# Designing a nanobody against a plant ACT domain

How can a protein grip a surface that mixes exposed backbone, greasy side chains and charge? The site considered here, on the ACT domain-containing protein ACR from flowering plants (Mesangiospermae), places a β-strand beside a helix rich in basic and polar residues. A binder must replace the water around the polar groups it buries while fitting the hydrophobic ones between them.

Target sequence: MFHFSLLVVESADRPGLLVDLVKIIADINITVQSGEFDTEGLLAKAKFHVSYRGKPLIKALQQVLANSLRYFLRRPTTEDASF

Starting design, a 126-residue nanobody: EVQLVESGGGLVQAGDSLRLSCTASGRTSSTYIIAWFRQAPGKEREFVSVINWSGDITDYADSVRGRFSISADSAKNTVYLQMNSLKPEDTAVYYCAVDPRVILIGLYYEDDFDHWGQGTQVTVSS

Here is the predicted structure of the unmutated complex.
């Protein structure tokens, strides 16, 4: 009986990335139930099971989370910002 | 800039198979998550399948699950969509697209993908 959403993030690895991801999730009051964070060469891969108040994220909250993470990962300090 | 080129489309009979290819070129350092979408005449563009470059994350639309298989060859910057047991309702223009890094499994919006190919036509006759 699992009530969570699965969030997948892949990004260039850097110091503090995991902490930053978890902080963004926590700042909008989403709970990380469990997670895996792995590096493979220069790439970081995160898989988080997340919930809000013990339930899967409703679509509006999913959008807020995804947009917040996409914005963070696209800031000038990321490789995507070079476009 | 990133360029995406789809290939492998064509006219086939129901029950046939096709393999689509999507090759990325240019600045590929930001292309971590690759998806296929399709658009049939008069319909909205819909999700088909998604993969990351390592191939350990894949998903499929329910309408193609069990018939289509997605794979990636990161050395060639190419993603493949093997389409088996094709049906007339699979007729569409197939597009590949890349997402900069974030996906919620089961929630695939076309607006989440930054770069798109020009598409390849797949026509399945009965």
């Amino acid at each position: 009986m699992f009530h969570f959403s699965l969030l997948v993030v892949e990004s260039a690895d850097r110091p503090g990335l995991l902490v930053d991801l978890v902080k963004i999730i926590a700042d909008i009051n989403i709970t990380v139930q469990s997670g895996e964070f792995d590096t493979e060469g220069l790439l970081a891969k995160a898989k988080f099971h997340v919930s809000y108040r013990g339930k899967p994220l409703i679509k509006a909250l999913q959008q807020v989370l995804a947009n917040s993470l996409r914005y963070f990962l696209r800031r000038p300090t990321t490789e995507d910002a070079s476009f | 800039e990133v360029q995406l080129v789809e290939s492998g489309g064509g006219l086939v009979q129901a029950g046939d198979s096709l393999r689509l290819s999507c090759t990325a070129s240019g600045r590929t350092s930001s292309t971590y998550i690759i998806a296929w979408f399709r658009q049939a005449p008069g319909k909205e563009r819909e999700f088909v399948s998604v993969i990351n470059w390592s191939g350990d994350i894949t998903d499929y639309a329910d309408s193609v699950r069990g018939r289509f298989s997605i794979s990636a060859d990161s050395a060639k910057n190419t993603v493949y969509l093997q389409m088996n047991s094709l049906k007339p309702e699979d007729t569409a223009v197939y597009y590949c697209a890349v997402d900069p890094r974030v996906i919620l499994i089961g929630l695939y919006y076309e607006d989440d993908f930054d770069h798109w190919g020009q598409g390849t036509q797949v026509t399945v006759s009965s």

Residues are numbered sequentially along each chain, without an antibody numbering scheme. All structures and binding outcomes here come from a structure prediction model, not from measurement.

In the starting model, the binder's CDR3 loop pairs with the target's strand through backbone hydrogen bonds to Leu6, Val8 and Glu10, and forms salt bridges with the target's Arg70 and Arg74. CDR2 meets the target's Glu10, Lys45 and Lys47, and CDR1 touches its Leu43. Each trial mutates the baseline, the best design so far, and is compared with it.

## Trial 1: Leu104Thr and Tyr109Pro

Together, Leu104Thr and Tyr109Pro are predicted to be harmful. In the baseline's CDR3, Leu104 packs against the target's Leu7 and Gln62, and Tyr109 against its Gln63. The variant cannot be placed with confidence. Threonine offers less hydrophobic surface and proline restricts the backbone, but either could be responsible.

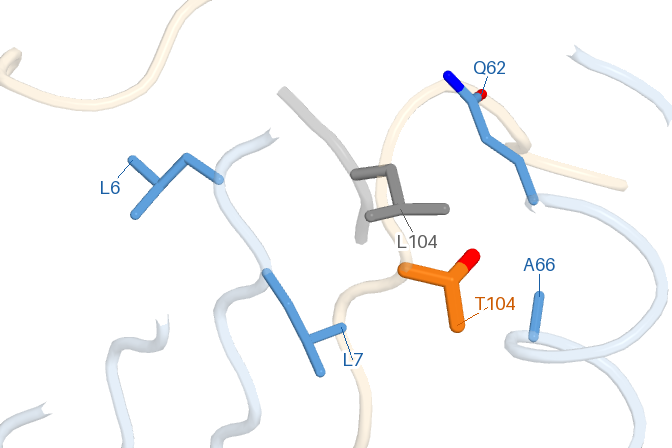
Leu104Thr near the target's Leu7 and Gln62, with the old side chain gray, the new one orange and target residues blue. Only one of the repeated predictions is pictured each time, with dashes for its possible hydrogen bonds; the text goes by what most predictions agree on, which may be fewer bonds.

## Trial 2: Ser54Gly

Ser54Gly is inferior by the score. The serine, in CDR2, hydrogen-bonds to the target's Lys45. Glycine has no hydroxyl and makes a loop more flexible, and either change might matter, although the variant's pose is too uncertain to say.

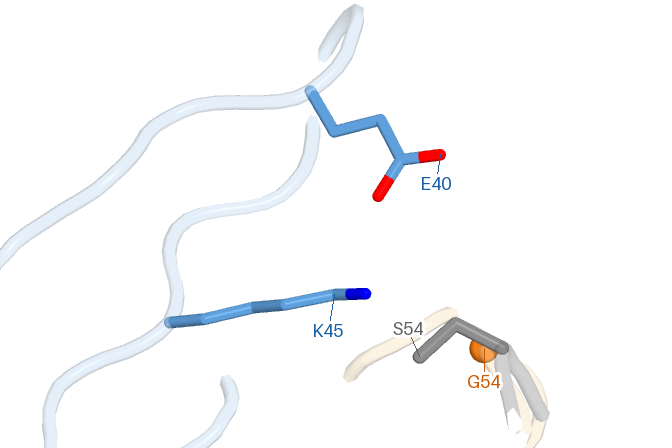
Ser54Gly near the target's Glu40 and Lys45, with the variant laid onto the earlier pose.

## Trial 3: Leu104Pro

Leu104Pro is predicted to be harmful, and no reliable pose emerges. Proline probably cannot match leucine's reach toward the target's Leu7 and Gln62, and it may distort the strand-pairing stretch of CDR3.

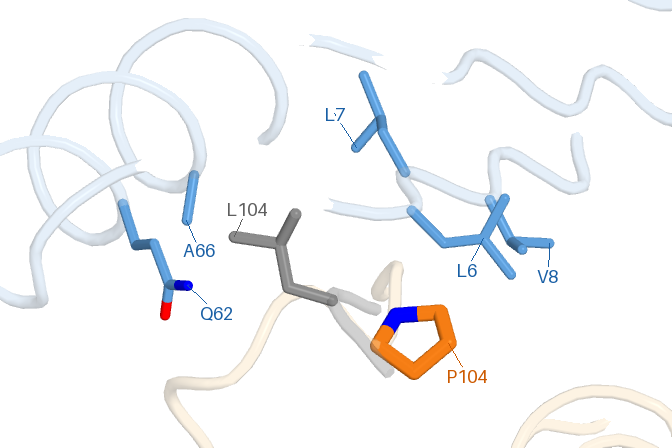
Leu104Pro with the target's Leu6, Leu7, Val8, Gln62 and Ala66.

## Trial 4: Ile33Phe and Leu104Ile

The combination of Ile33Phe and Leu104Ile is far superior by the score. In CDR1, Ile33 has no lasting target contact, whereas the larger Phe33 reaches the target's Val8 and Glu10. Ile104 keeps leucine's partners, the target's Leu7 and Gln62, and its β-branched shape suits an extended backbone. Added packing and a steadier strand are both plausible explanations, and the trial cannot separate them. Both mutations enter the baseline.

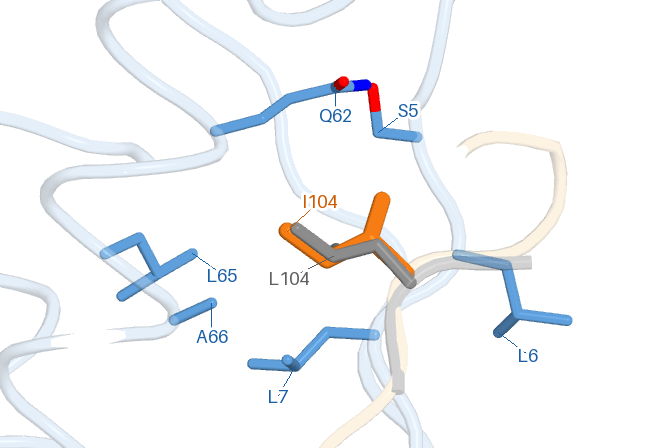
Leu104Ile among the target's Leu7, Gln62, Leu65 and Ala66.

## Trial 5: Arg101Tyr

Arg101Tyr is predicted to be helpful. Arg101, in CDR3, packs on the target's Leu73 and hydrogen-bonds to its backbone, but brings positive charge close to the target's Arg74. Tyrosine gives up that hydrogen bond, keeps the backbone pairing with the target's Glu10, and lies against its Ser11, Arg70, Leu73 and Arg74. The gain probably comes from trading repulsion for broad aromatic packing. Tyr101 is carried forward.

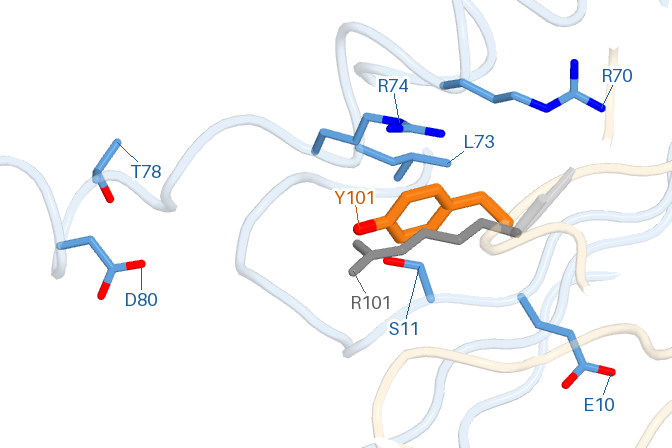
Arg101Tyr beside the target's Glu10, Ser11, Arg70, Leu73 and Arg74.

## Trial 6: Pro100Asn

Pro100Asn is predicted to be harmless, with no real gain. This CDR3 proline only grazes the target's Glu10 and Arg74. Asn100 hydrogen-bonds to the target's Arg70 through its backbone, which suggests that the side chain itself contributes little. The baseline keeps proline.

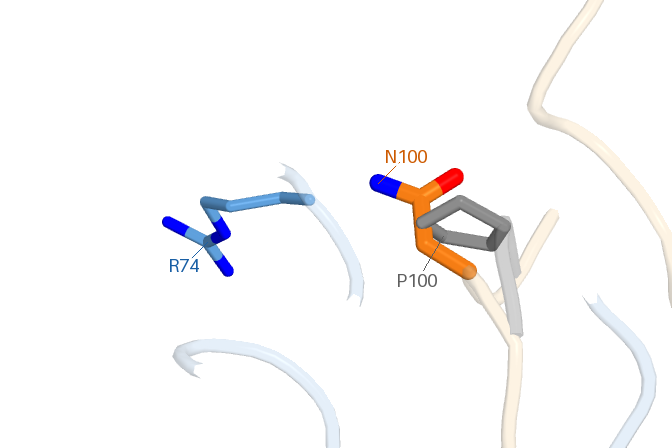
Pro100Asn near the target's Arg74.

## Trial 7: Ser54Asn

By the score, Ser54Asn is inferior. Both residues hydrogen-bond to the target's Lys45, so the contacts do not explain the loss. With glycine also faring worse, serine's particular size and geometry may suit this spot.

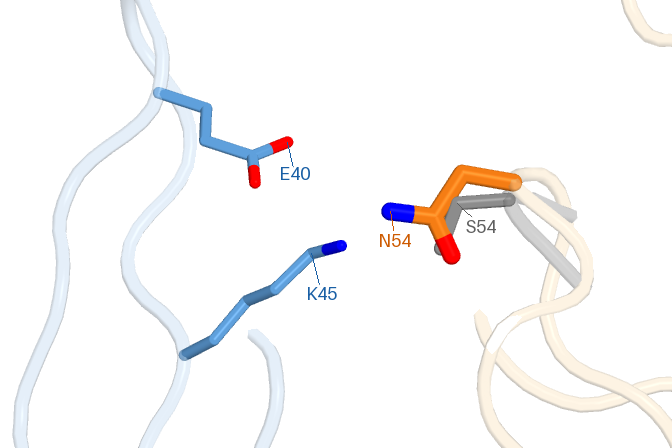
Ser54Asn with the target's Glu40 and Lys45.

## Trial 8: Asn52Leu and Ser54Gly

Pairing Asn52Leu with Ser54Gly is predicted to be very harmful. CDR2 loses the hydrogen bonds from Asn52 to the target's Glu10 and from Ser54 to its Lys45. Leucine barely reaches the glutamate, and glycine makes no lasting contact. The binder's Tyr32 also lets go of the target's Ser11, Ala12 and Leu43. Ser54Gly was already unfavorable in an earlier baseline, so leucine's share is unknown.

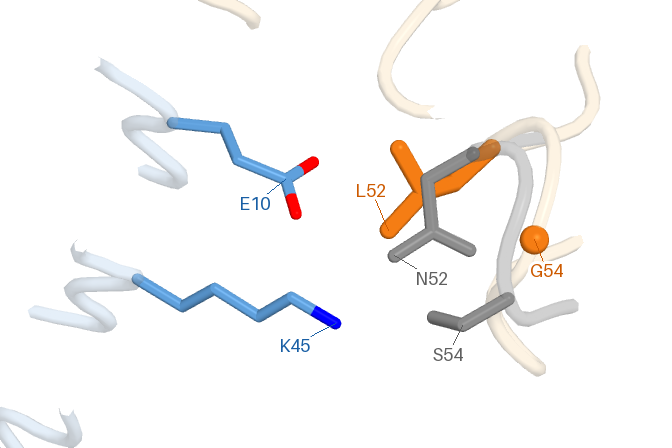
Asn52Leu and Ser54Gly near the target's Glu10 and Lys45.

## Trial 9: Ile103Gly

Ile103Gly is far inferior by the score. Glycine keeps CDR3's backbone hydrogen bonding to the target's Val8 but loses isoleucine's packing on it, and the binder's Tyr101 loses contact with the target's Ser11 and Arg70. Strand pairing alone seems insufficient: a bulky, β-branched side chain probably helps hold the loop in shape.

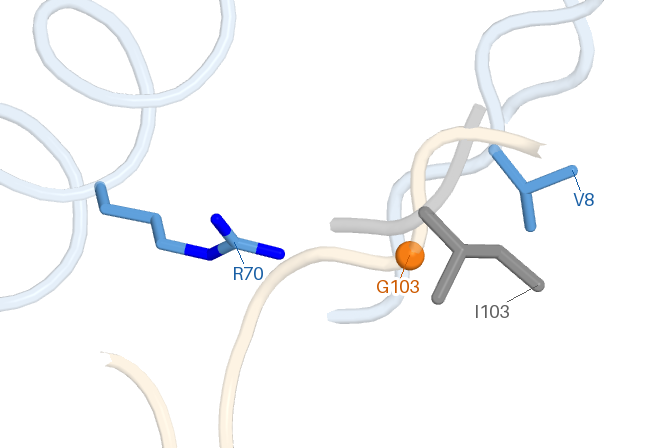
Ile103Gly with the target's Val8 and Arg70.

## Trial 10: Asp99Met and Tyr109Asp

Asp99Met and Tyr109Asp, both in CDR3, are together predicted to be helpful. Met99 replaces a salt bridge to the target's Arg70 with packing. Asp109 lies against the target's Lys59, as tyrosine did, and adds a hydrogen bond to its Gln63. A carboxylate near that lysine is chemically sensible, but this trial cannot divide the credit. Both mutations join the baseline.

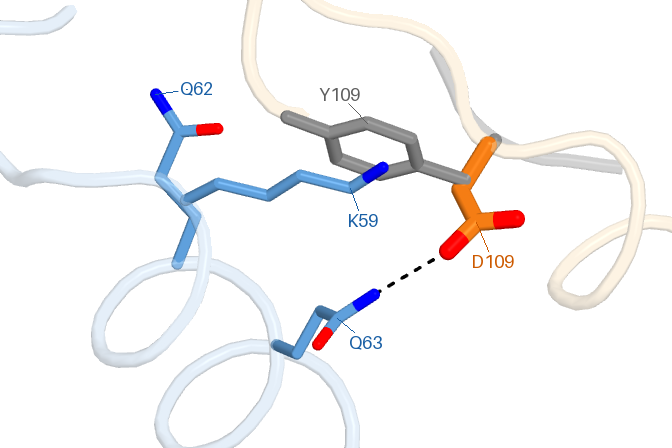
Tyr109Asp beside the target's Lys59, Gln62 and Gln63.

## Trial 11: Asn52Lys

Asn52Lys is predicted to be harmful. Lysine turns the hydrogen bond with the target's Glu10 into a salt bridge, but the binder's Tyr32 loses its packing on the target's Glu10, Ser11 and Leu43, only partly replaced by the neighboring Thr31. The long side chain may disturb CDR1 by more than the ion pair repays.

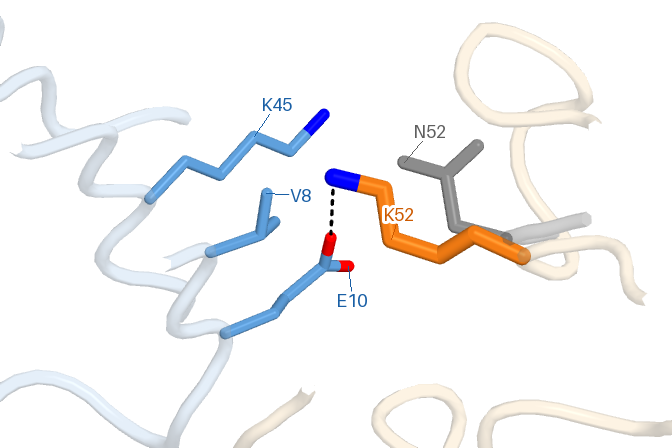
Asn52Lys among the target's Val8, Glu10 and Lys45.

## Trial 12: Ile105Pro

Ile105Pro is superior by the score. Proline has no backbone NH, and CDR3's hydrogen bond to the target's Leu6 disappears, though packing on that leucine remains. Elsewhere the loop trades contacts: it loses some with the target's Val8, Val9 and Arg70, while Pro100 gains packing on the target's Arg74, and Leu107 and Asp112 engage its Gln63. Proline may fix a favorable bend where the strand pairing ends. It is carried forward.

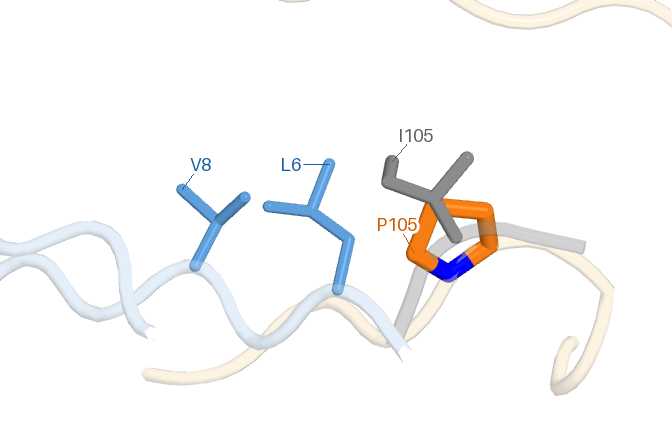
Ile105Pro against the target's Leu6 and Val8.

## Trial 13: Asp109Tyr

Restoring tyrosine with Asp109Tyr is predicted to be strongly harmful. Asp109 has no persistent target contact in this baseline, while Tyr109 packs on the target's Lys59. However, the binder's Pro100 and Leu107 lose their packing on the target's Arg74 and Gln63, respectively, as other contacts form. Aspartate's advantage is now isolated, and may come from loop shape or longer-range attraction to the basic helix.

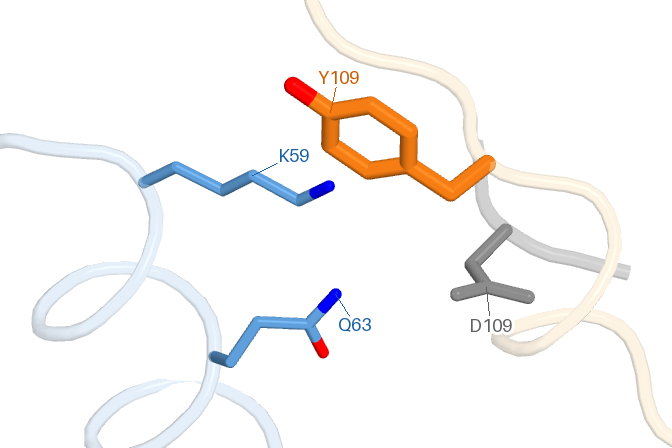
Asp109Tyr near the target's Lys59 and Gln63.

## Trial 14: Ile103Arg and Leu107Trp

The pair Ile103Arg and Leu107Trp is far inferior by the score, and its pose is uncertain. In the baseline, Ile103 pairs with the target's Val8, and Leu107 rests on its Lys59, Gln62 and Gln63. Arginine could be repelled by the basic surface, or tryptophan could crowd the helix.

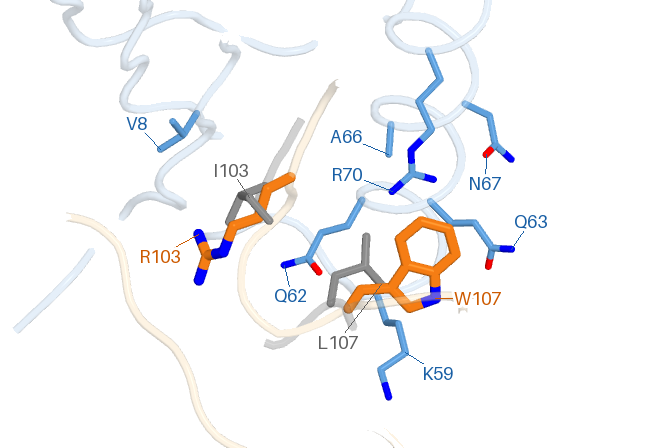
Ile103Arg and Leu107Trp with the target's Val8, Lys59, Gln62, Gln63 and Arg70.

## Trial 15: Pro100Ile and Ile103Thr

Pro100Ile with Ile103Thr is predicted to be harmful. In this baseline, Pro100 packs on the target's Arg74 and accepts a backbone hydrogen bond from its Arg70; Ile100 only brushes them. Thr103 keeps the pairing with the target's Val8 and packs on it, while the binder's Tyr32 loses contacts along the strand. Neither mutation can be singled out.

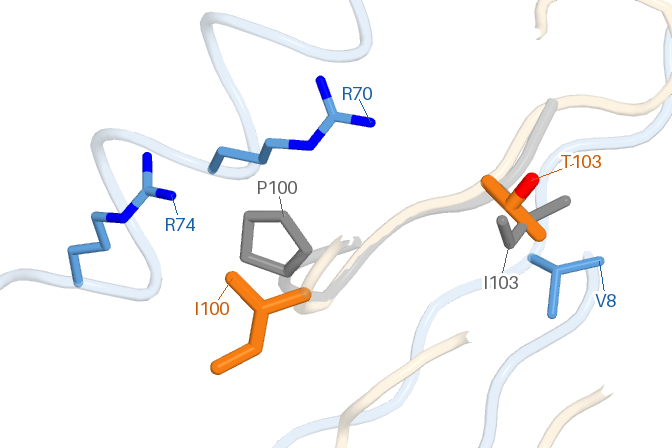
Pro100Ile and Ile103Thr near the target's Val8, Arg70 and Arg74.

## Trial 16: Pro100Asn

In the current baseline, Pro100Asn again leaves the score essentially unchanged. Asparagine gives up proline's contacts with the target's Arg70 and Arg74, apart from a glancing touch on the former, and Thr31 replaces Tyr32 of the binder along the strand. Similar shifts occur in trial 15, so they are unlikely to explain that loss alone. Proline stays.

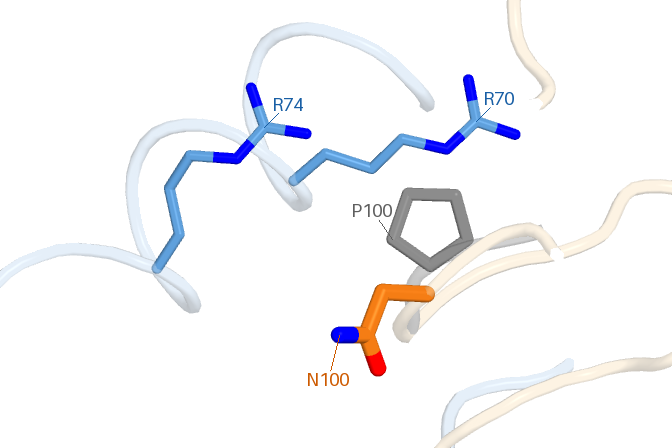
Pro100Asn with the target's Arg70 and Arg74.

## Trial 17: Val102Pro and Ile104Phe

Val102Pro plus Ile104Phe is far inferior by the score. Pro102 keeps valine's contacts with the target's Ala66, Leu69 and Arg70 and adds Leu7. Phe104 extends beyond the target's Leu7 and Gln62 to its Ser5, Leu6 and Leu57. More contact need not mean a better fit: proline may strain the paired backbone, or the aromatic ring may be too large between strand and helix.

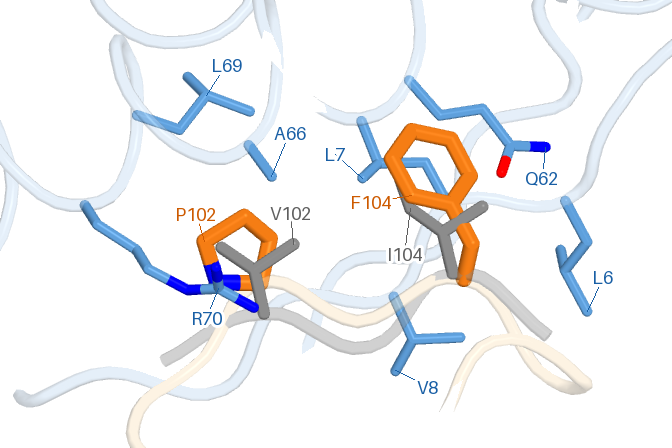
Val102Pro and Ile104Phe among the target's Leu7, Gln62, Ala66, Leu69 and Arg70.

## Trial 18: Ser29Gln and Ile104Asp

Ser29Gln and Ile104Asp are jointly predicted to be very harmful, and the model finds no dependable pose. Ser29, in CDR1, has no regular target contact, whereas Ile104 packs on the target's Leu7 and Gln62. Burying a carboxylate there is the likelier problem, though it is not tested alone.

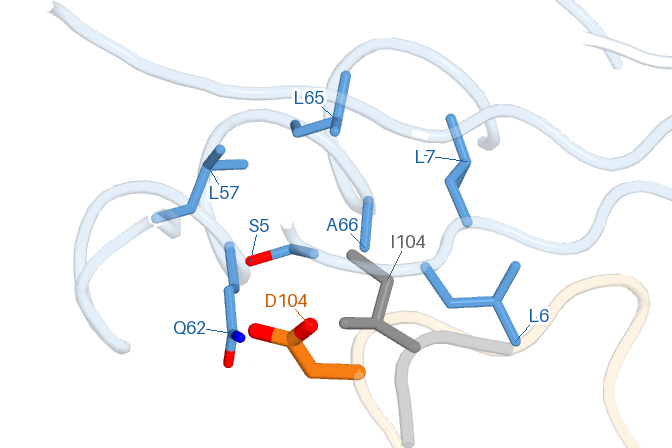
Ile104Asp near the target's Leu7, Gln62 and Leu65, with the variant laid onto the earlier pose.

## The resulting design

The best design is the baseline set in trial 12, carrying Ile33Phe, Asp99Met, Arg101Tyr, Leu104Ile, Ile105Pro and Tyr109Asp. It is far superior to the start by the score, and its interface is predicted with confidence.

Final sequence: EVQLVESGGGLVQAGDSLRLSCTASGRTSSTYFIAWFRQAPGKEREFVSVINWSGDITDYADSVRGRFSISADSAKNTVYLQMNSLKPEDTAVYYCAVMPYVIIPGLYDEDDFDHWGQGTQVTVSS

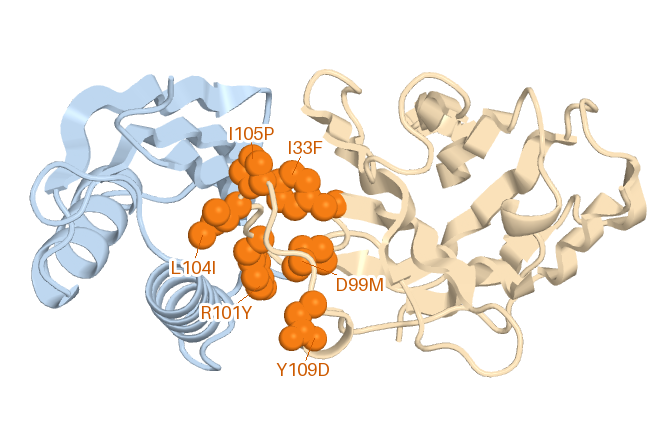
The final complex, with the target pale blue, the binder pale orange and side chains that differ from the start as orange spheres.

## What this target wants from a binder

The predictions favor a CDR3 that pairs with the target's strand at Val8 and Glu10 while packing against the helix. On the binder, that means an aromatic ring at 101, compact aliphatic side chains at 102 to 104, and proline at 105. Leu107 covers the helix, Asp112 and Asp114 pair with the target's Arg70 and Arg74, and aspartate is preferred over tyrosine at 109. Binder position 100 tolerates proline or asparagine.

Outside CDR3, the favored design lays Tyr32 and Phe33 on the target's strand and keeps the small polar Asn52 and Ser54 facing its Glu10 and Lys45.

The predictions argue against glycine at binder positions 54 and 103, asparagine at 54, lysine at 52, proline at 104 and positive charge beside the target's Arg74. Polar or aromatic residues at 104 also look risky, although they were tested only alongside other mutations.